The target is a eukaryotic mannose-1-phosphate guanylyltransferase: MKALILVGGYGTRLRPLTLTQPKPIVEFCNKPMMMHQIEALADAGVDHVILAVSYRAEMLEKEMKSQAKTLGITISVSLEDEPLGTAGPLALAKEILNDGEPFFVLNSDVICDFPFKEMLAFHKHHGCEGTIAVTKVEEPSKYGVVVFDERNRIEKFVEKPQEYVGNKINAGLYIFNASILERIPLKPTSIEKEIFPFMASDGQLFAFVLPGFWMDVGQPKDFLAGTKLYLQFLKEHKPDQLTIGDTFHGNVLVDSTATLGTNCRIGPNVVIGPNVRVQDGVCIKNTTILNNTVIRSHSWITNSIIGWRCDIGRWVRMENVCVIGEDVIVKDEIYLNGAKVLPHKNISQNVPEPDIIM

The starting design is an 85-residue minibinder: MADDDDWTFADHLAWILEQGEDLFREVEEALRSGQLTEQDRQRYLDQLWDFLFAFRRLPGELSPEQREQRERIQRLIAELRAAEQ

Computed backbone of the complex, before any changes:
């Protein structure tokens, strides 16, 4: 059984983290973002994952080749010569996908409790051409709104409606029969605007309501919100993976190779990556710290994403969704308010209001 | 659900200063006894200076208690400097 992941572009909304690494490789809760999806697909019996990308991805291919060996599955890349939208990549991969079996299609930005086995059973039961996962949200106008009947047959699909239509939205997880490939031309094509409305008109789409949490990790604030949801999921289903001790408050995930000094207060909703060093008296809340970074004594770090190999000085204060690129040095006593700091910068002056430091 | 965290920046600074109380008493005793090595004097100065950074980071005006704590640390630093001679 096969799956296609719509990777698309490099991940510009998570810059500066993605200036030097593509988004799928950026660690989310100490695992490369895409590996959350690939592991769940493998557990559901998928043996071939196709990555649809619009760029050269040597780092991505190297990482995925290593993971494919560990999982015992095939991972291949489908390179788009031009951006093909959300449907065109399926046409590009038609020769592989068109094997008579249904296949999964995923948006690469989605993190959730992936119910792929249940989705497959649901899809086979209704016997129609496609299944769209849906989730309830408070602000549906940003998404594709899905209206369906009491049997979960989709009646209406409205992309980013200007008026209230409903609060169930396209969650970016699909199952299709191979027959969908007959609907999709090999050109830039929107699955949401150009394919789904016609499939719905034909009565061929069903909605699968997600039972668990869902997050579209598109922006830094979504990354942090998604971390909170994922750590709560771990607490409920895999609590032995969370870090426990007097230093840790609420849900915390610390890699076993990381070191912490004395008198630290860590949590809630903190993720600390491999080989991170946290010195004495540091407080960290609602923050992800990526690999090999040093946080020096007495710093206060909240609501931030700190990139790889950074050196954060003593008595540093960070808040309001700071995003620090790789190899950044922040001098002692600096205040950062919503700072987006490009890689390799030395920060010696406060950033008292949200700004990009180039 | 269990996301309530009322630990503020001010709480963080207060907690750091509380953890330093043993140090402050140790320095006071060393000065009173007159048994203060040059190595200990330098170590105490470095440690006490680090605690003064806390007060530069506090929002707003210092409370009477915070002002007293800062003055205590400043006095200890001055005494340690004078002890060099």
């Amino acid at each position: 059984m096969k799956a296609l992941i719509l990777v698309g572009g490099y991940g510009t909304r998570l810059r500066p983290l993605t200036l030097t690494q593509p988004k799928p490789i950026v660690e989310f809760c100490n695992k490369p973002m895409m590996m959350h999806q690939i592991e769940a697909l493998a557990d559901a019996g998928v043996d071939h994952v196709i990555l649809a990308v619009s760029y050269r991805a040597e780092m991505l291919e190297k990482e995925m080749k290593s993971q494919a060996k560990t999982l015992g599955i095939t991972i291949s890349v489908s390179l788009e010569d031009e951006p093909l939208g959300t449907a065109g990549p399926l046409a590009l991969a038609k020769e592989i996908l068109n094997d008579g079996e249904p296949f999964f299609v995923l948006n690469s930005d989605v993190i959730c409790d992936f119910p792929f086995k249940e989705m497959l059973a649901f899809h086979k039961h209704h016997g129609c051409e496609g299944t769209i996962a849906v989730t309830k949200v408070e602000e549906p106008s940003k998404y594709g709104v899905v209206v369906f009947d009491e049997r979960n047959r989709i009646e209406k699909f409205v992309e980013k409606p200007q008026e209230y239509v409903g609060n169930k939205i396209n969650a970016g997880l699909y199952i299709f029969n191979a027959s969908i490939l007959e609907r999709i031309p090999l050109k830039p094509t929107s699955i949401e605007k150009e394919i789904f409305p016609f499939m719905a008109s034909d009565g061929q789409l069903f909605a699968f309501v997600l039972p668990g949490f869902w997050m579209d990790v598109g922006q830094p604030k979504d990354f942090l919100a998604g971390t909170k949801l994922y750590l709560q999921f771990l607490k409920e289903h895999k609590p032995d993976q969370l870090t426990i001790g007097d230093t840790f408050h609420g849900n915390v995930l610390v890699d076993s190779t990381a070191t912490l000094g004395t008198n630290c207060r860590i949590g809630p909703n903190v993720v600390i990556g491999p080989n991170v060093r946290v010195q004495d008296g540091v407080c960290i809340k609602n923050t992800t710290i990526l690999n090999n970074t040093v946080i020096r004594s007495h710093s206060w770090i909240t609501n931030s994403i700190i990139g790889w190999r950074c050196d954060i000085g003593r008595w540093v204060r960070m808040e309001n969704v700071c995003v620090i690129g790789e190899d950044v040095i922040v001098k002692d006593e600096i205040y950062l308010n919503g700072a987006k700091v490009l890689p390799h910068k030395n920060i010696s002056q406060n950033v008292p209001e949200p700004d990009i430091i180039m | 659900m269990a996301d309530d965290d009322d630990w503020t920046f001010a709480d963080h600074l207060a907690w750091i200063l509380e953890q330093g109380e043993d140090l402050f008493r140790e320095v006071e005793e060393a000065l009173r006894s007159g048994q203060l090595t040059e190595q200990d004097r330098q170590r105490y100065l470095d440690q006490l200076w680090d605690f003064l950074f806390a007060f530069r980071r506090l929002p707003g005006e210092l409370s009477p208690e915070q002002r007293e704590q800062r003055e205590r640390i400043q006095r200890l630093i001055a005494e340690l400097r004078a002890a060099e001679q």

The site consists mostly of target loops and strands. It includes the aromatic W300 and W315, the polar N263 and H298, the basic R265, R314 and R317, and the acidic D332 and E333. The binder meets it with an N-terminal loop and two helices. Throughout, residues numbered up to 85 are the binder's, and higher numbers are the target's.

All structures and binding effects here come from computation, not experiment. Each step edits the best design so far, called the reference, and is compared with it.

What happens when T8Y, Q19K and F53Y are made together? The combination is computed to be strongly unfavorable, and the starting design remains the reference. Originally, loop residue T8 grazes W300, Q19 in helix 1 rests against N263, and F53 in helix 2 lies against W315 and E333. The variant has no reliable pose, so its contacts are unknown and no single edit can be blamed.

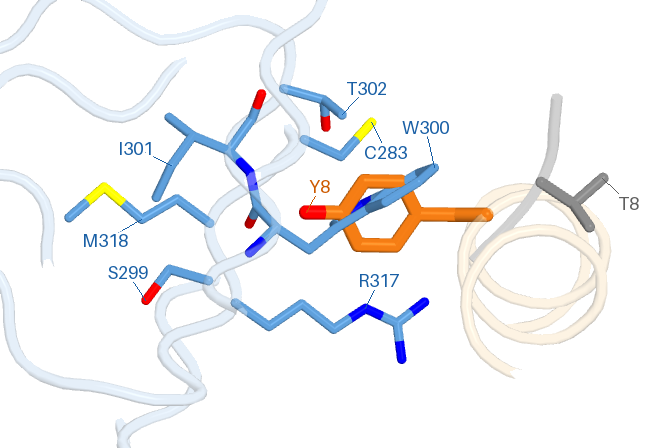
T8Y near target W300 and R317, with the variant laid onto the earlier pose, the old side chain gray, the new one orange and target residues blue. Here and below, any dashes link polar atoms that lie close in one sampled model; the text goes by what most predictions agree on, which may be fewer bonds.

How does D5A fare in the N-terminal loop? This edit is computed to be unfavorable and is dropped. D5 forms a salt bridge with R265 and leans on P268. Alanine removes the charge and shortens the side chain. Either may matter, but the variant cannot be placed with confidence, leaving the cause open.

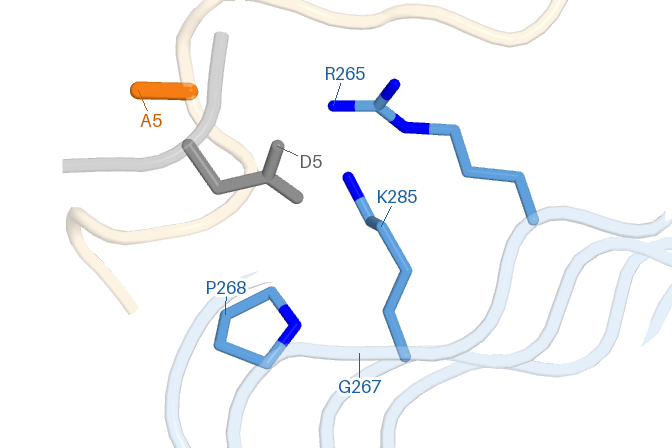
D5A beside target R265, P268 and K285, with the variant laid onto the earlier pose.

What does F51Y do in helix 2? It is computed to be neutral, so F51 stays. Phenylalanine has no consistent target contact here, and tyrosine only brushes H298. Elsewhere, D4 takes over the contact with P268, while D5 trades its R265 salt bridge for a backbone hydrogen bond to K285. That salt bridge therefore seems replaceable.

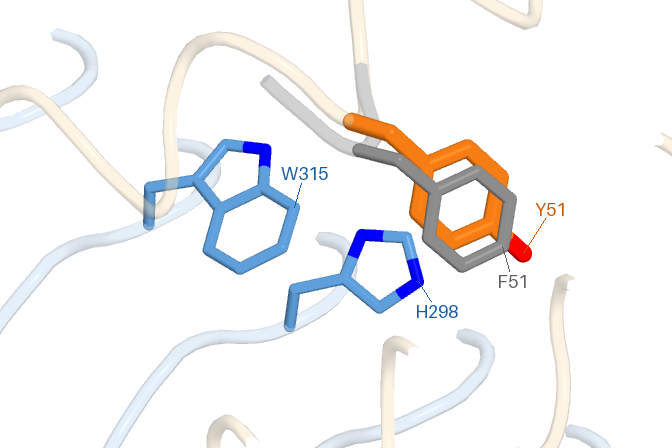
F51Y with target H298 and W315.

What is the effect of T8P? The proline is computed to be unfavorable and is not kept. T8 makes only glancing contact with W300, which hardly explains the result, and the variant's pose is uncertain. Proline restricts the backbone and lacks threonine's hydroxyl, so it may disturb the loop leading into helix 1.

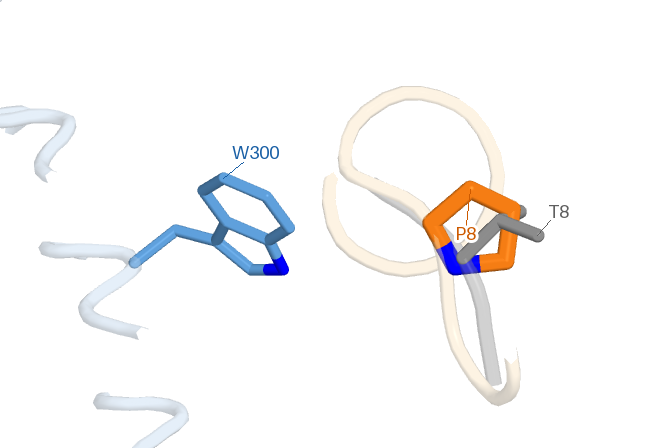
T8P beside target W300.

What follows from R56S in helix 2? The result is computed to be unfavorable, and R56 stays. Arginine forms a salt bridge with E333, which a short, uncharged serine cannot reproduce. Losing that pairing is a plausible cause, although there is no dependable pose to confirm it.

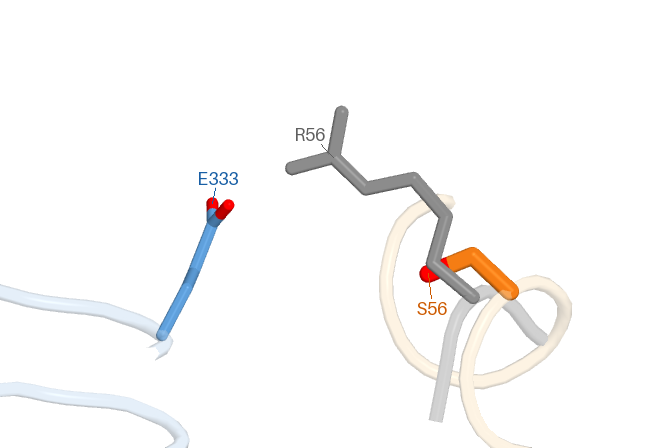
R56S with target E333.

How does F53P compare with the reference? It is computed to be favorable and becomes the new reference. Proline lies against W315 and E333, as phenylalanine did, while D50 loses a hydrogen bond to W315. These contacts do not explain the gain, and proline usually strains a helix. The result does suggest that an aromatic side chain is unnecessary here.

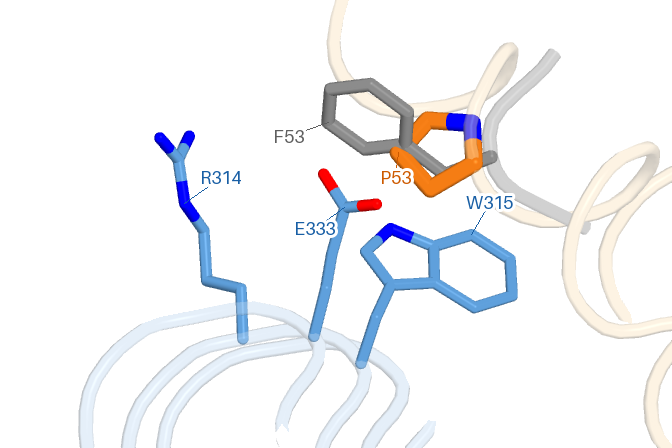
F53P among target R314, W315 and E333.

What about D3H, near the binder's N-terminus? The computed effect is negligible, and D3 is retained. In the reference, D3 touches K228 and forms a salt bridge with it. Histidine makes no lasting contact, while D5 gains a backbone hydrogen bond to K285. The K228 pairing appears dispensable, perhaps because this loop can rearrange.

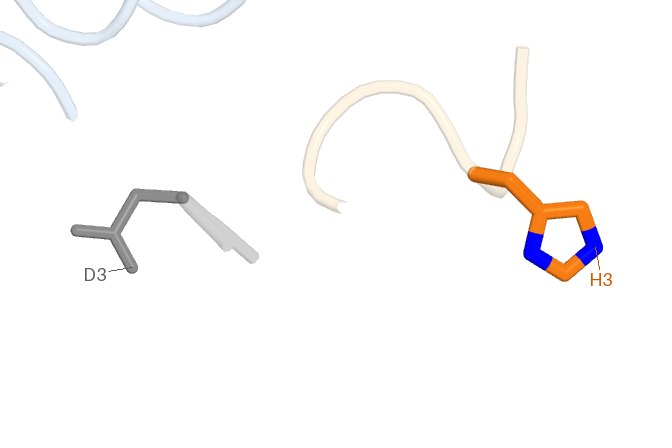
D3H, with the old binder laid onto the new pose and no target residue close enough to draw.

What does I16T change in helix 1? The edit is computed to be neutral, so I16 remains. Both isoleucine and threonine sit against H298 and W315. They share a branched shape, which may let the smaller, more polar threonine fill much the same role.

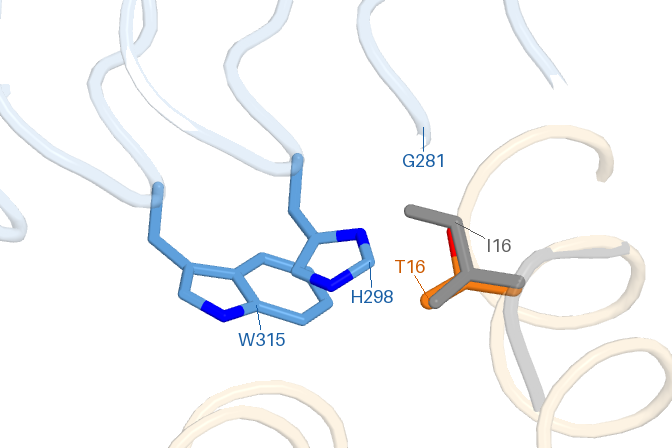
I16T with target G281, H298 and W315.

How does R57L work out in helix 2? Leucine is computed to be favorable, and this variant becomes the reference. R57 donates a hydrogen bond to the backbone of E333, whereas L57 settles against W315. A nonpolar side chain suits the broad tryptophan ring, and covering it probably outweighs the lost hydrogen bond.

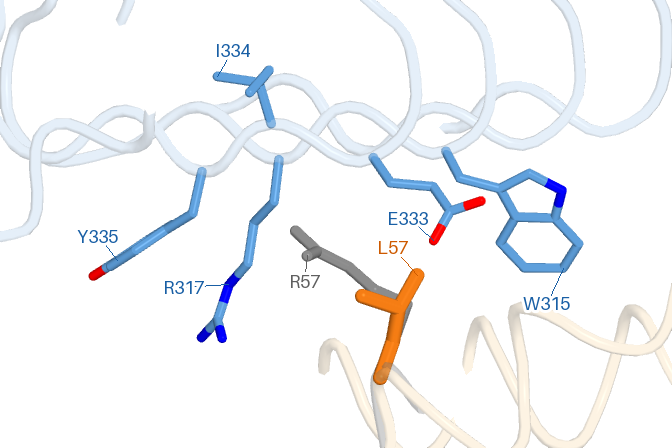
R57L near target W315, R317 and E333.

What comes of F9W in helix 1? It is computed to make little difference, and the reference is unchanged. Tryptophan lies against W300 and R317, just as phenylalanine does. Meanwhile, D3 loses its packing against K228, W7 slips off W300, and D50 loses its hydrogen bond to H298. The larger ring fits, but any benefit may be offset by these losses.

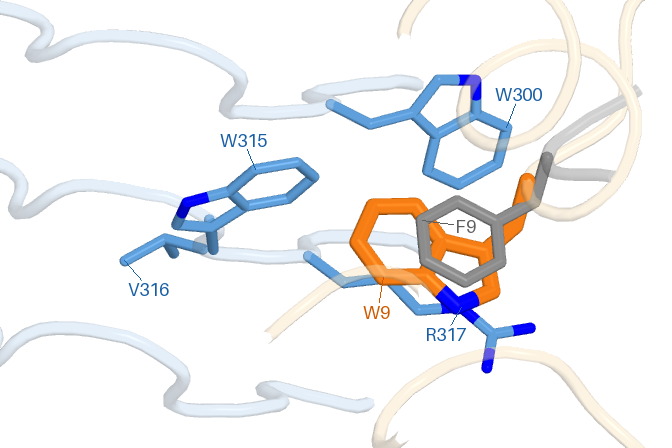
F9W near target W300, W315 and R317.

What happens when F9W is combined with Q19K and P53R? Together they are computed to be favorable, and all three enter the reference. W9 keeps the contacts with W300 and R317, and K19 stays against N263. R53 retains proline's contacts with W315 and E333, reaches D332, and forms salt bridges with both acidic residues. D50 also gains packing against W315 and L57 against E333, while W7 leaves W300.

Arginine's length and charge suit this acidic patch, making it a tempting explanation, especially as F9W alone is neutral. Neither P53R nor Q19K is tested alone, however, so the credit belongs to the set.

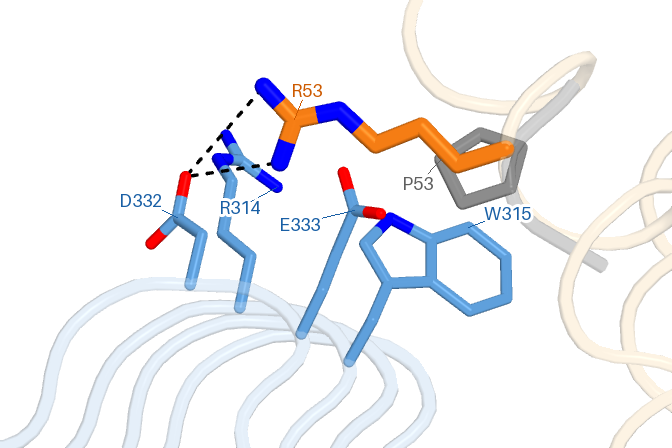
P53R with target R314, W315, D332 and E333.

Where do W9F, H12Y and R53E lead? This set is computed to be strongly unfavorable and is discarded. In the reference, W9 contacts W300 and R317, and R53 pairs with D332 and E333. H12, in helix 1, nestles against V282, C283 and W300 and hydrogen bonds to the backbone of H298 and S299.

No trustworthy pose emerges for the variant. Glutamate could be repelled by the acidic patch, and tyrosine may not fit the histidine's niche. The return to F9 seems less suspect given the earlier neutral swap, but the effects cannot be separated.

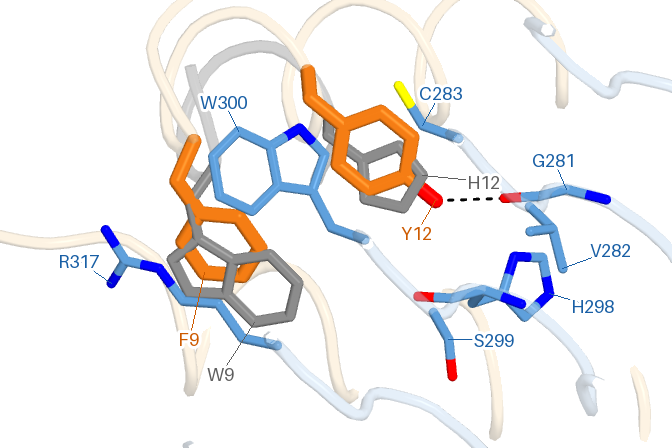
H12Y and W9F near target C283, H298, S299, W300 and R317.

What does H12W do by itself? The edit is computed to be unfavorable, so H12 stays. Tryptophan keeps the contacts with V282, C283 and W300 and extends to R265 and G281. I16 also reaches G281, and F51 meets H298. However, the hydrogen bonds to the H298 and S299 backbone disappear, suggesting that histidine's well-placed polar ring matters more than added bulk.

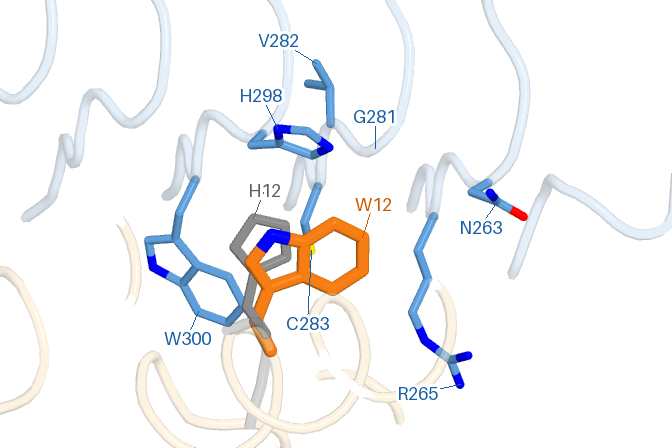
H12W among target R265, G281, V282, C283, H298 and W300.

The best design overall carries F9W, Q19K, F53R and R57L relative to the start: MADDDDWTWADHLAWILEKGEDLFREVEEALRSGQLTEQDRQRYLDQLWDFLRAFRLLPGELSPEQREQRERIQRLIAELRAAEQ

Its edits are together computed to be strongly favorable, and its interface is predicted with confidence.

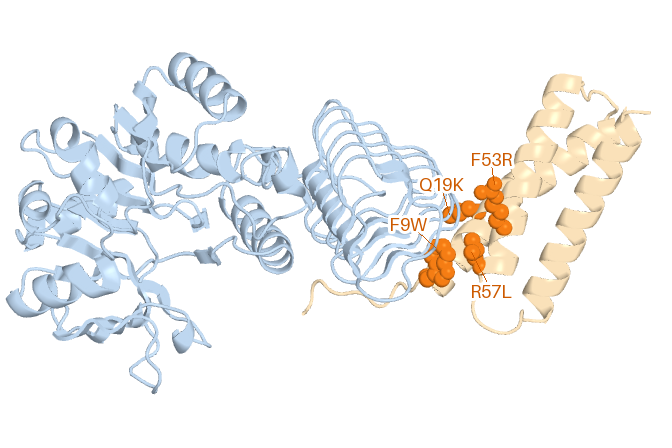
The whole final complex, with the target pale blue, the binder pale orange and side chains that differ from the start as orange spheres.

For this target, the predictions favor surrounding W315 with nonpolar surface from binder L13, I16, A54 and especially leucine at 57, with threonine tolerated at 16. Beside this cluster, D50 pairs with R314 and hydrogen bonds to H298 and W315. Toward the acidic D332 and E333, they favor long, positive side chains: R56 and, on less direct evidence, R53.

In helix 1, they favor histidine at 12 for its hydrogen bonds to the target backbone, and accept phenylalanine or tryptophan at 9 against W300 and R317. W15 and K19 cover N263, while loop residue W7 rests on R265 and makes a backbone hydrogen bond to K285. The predictions argue against tryptophan at 12, serine at 56, proline at 8 and alanine at 5, and more tentatively against a negative charge at 53.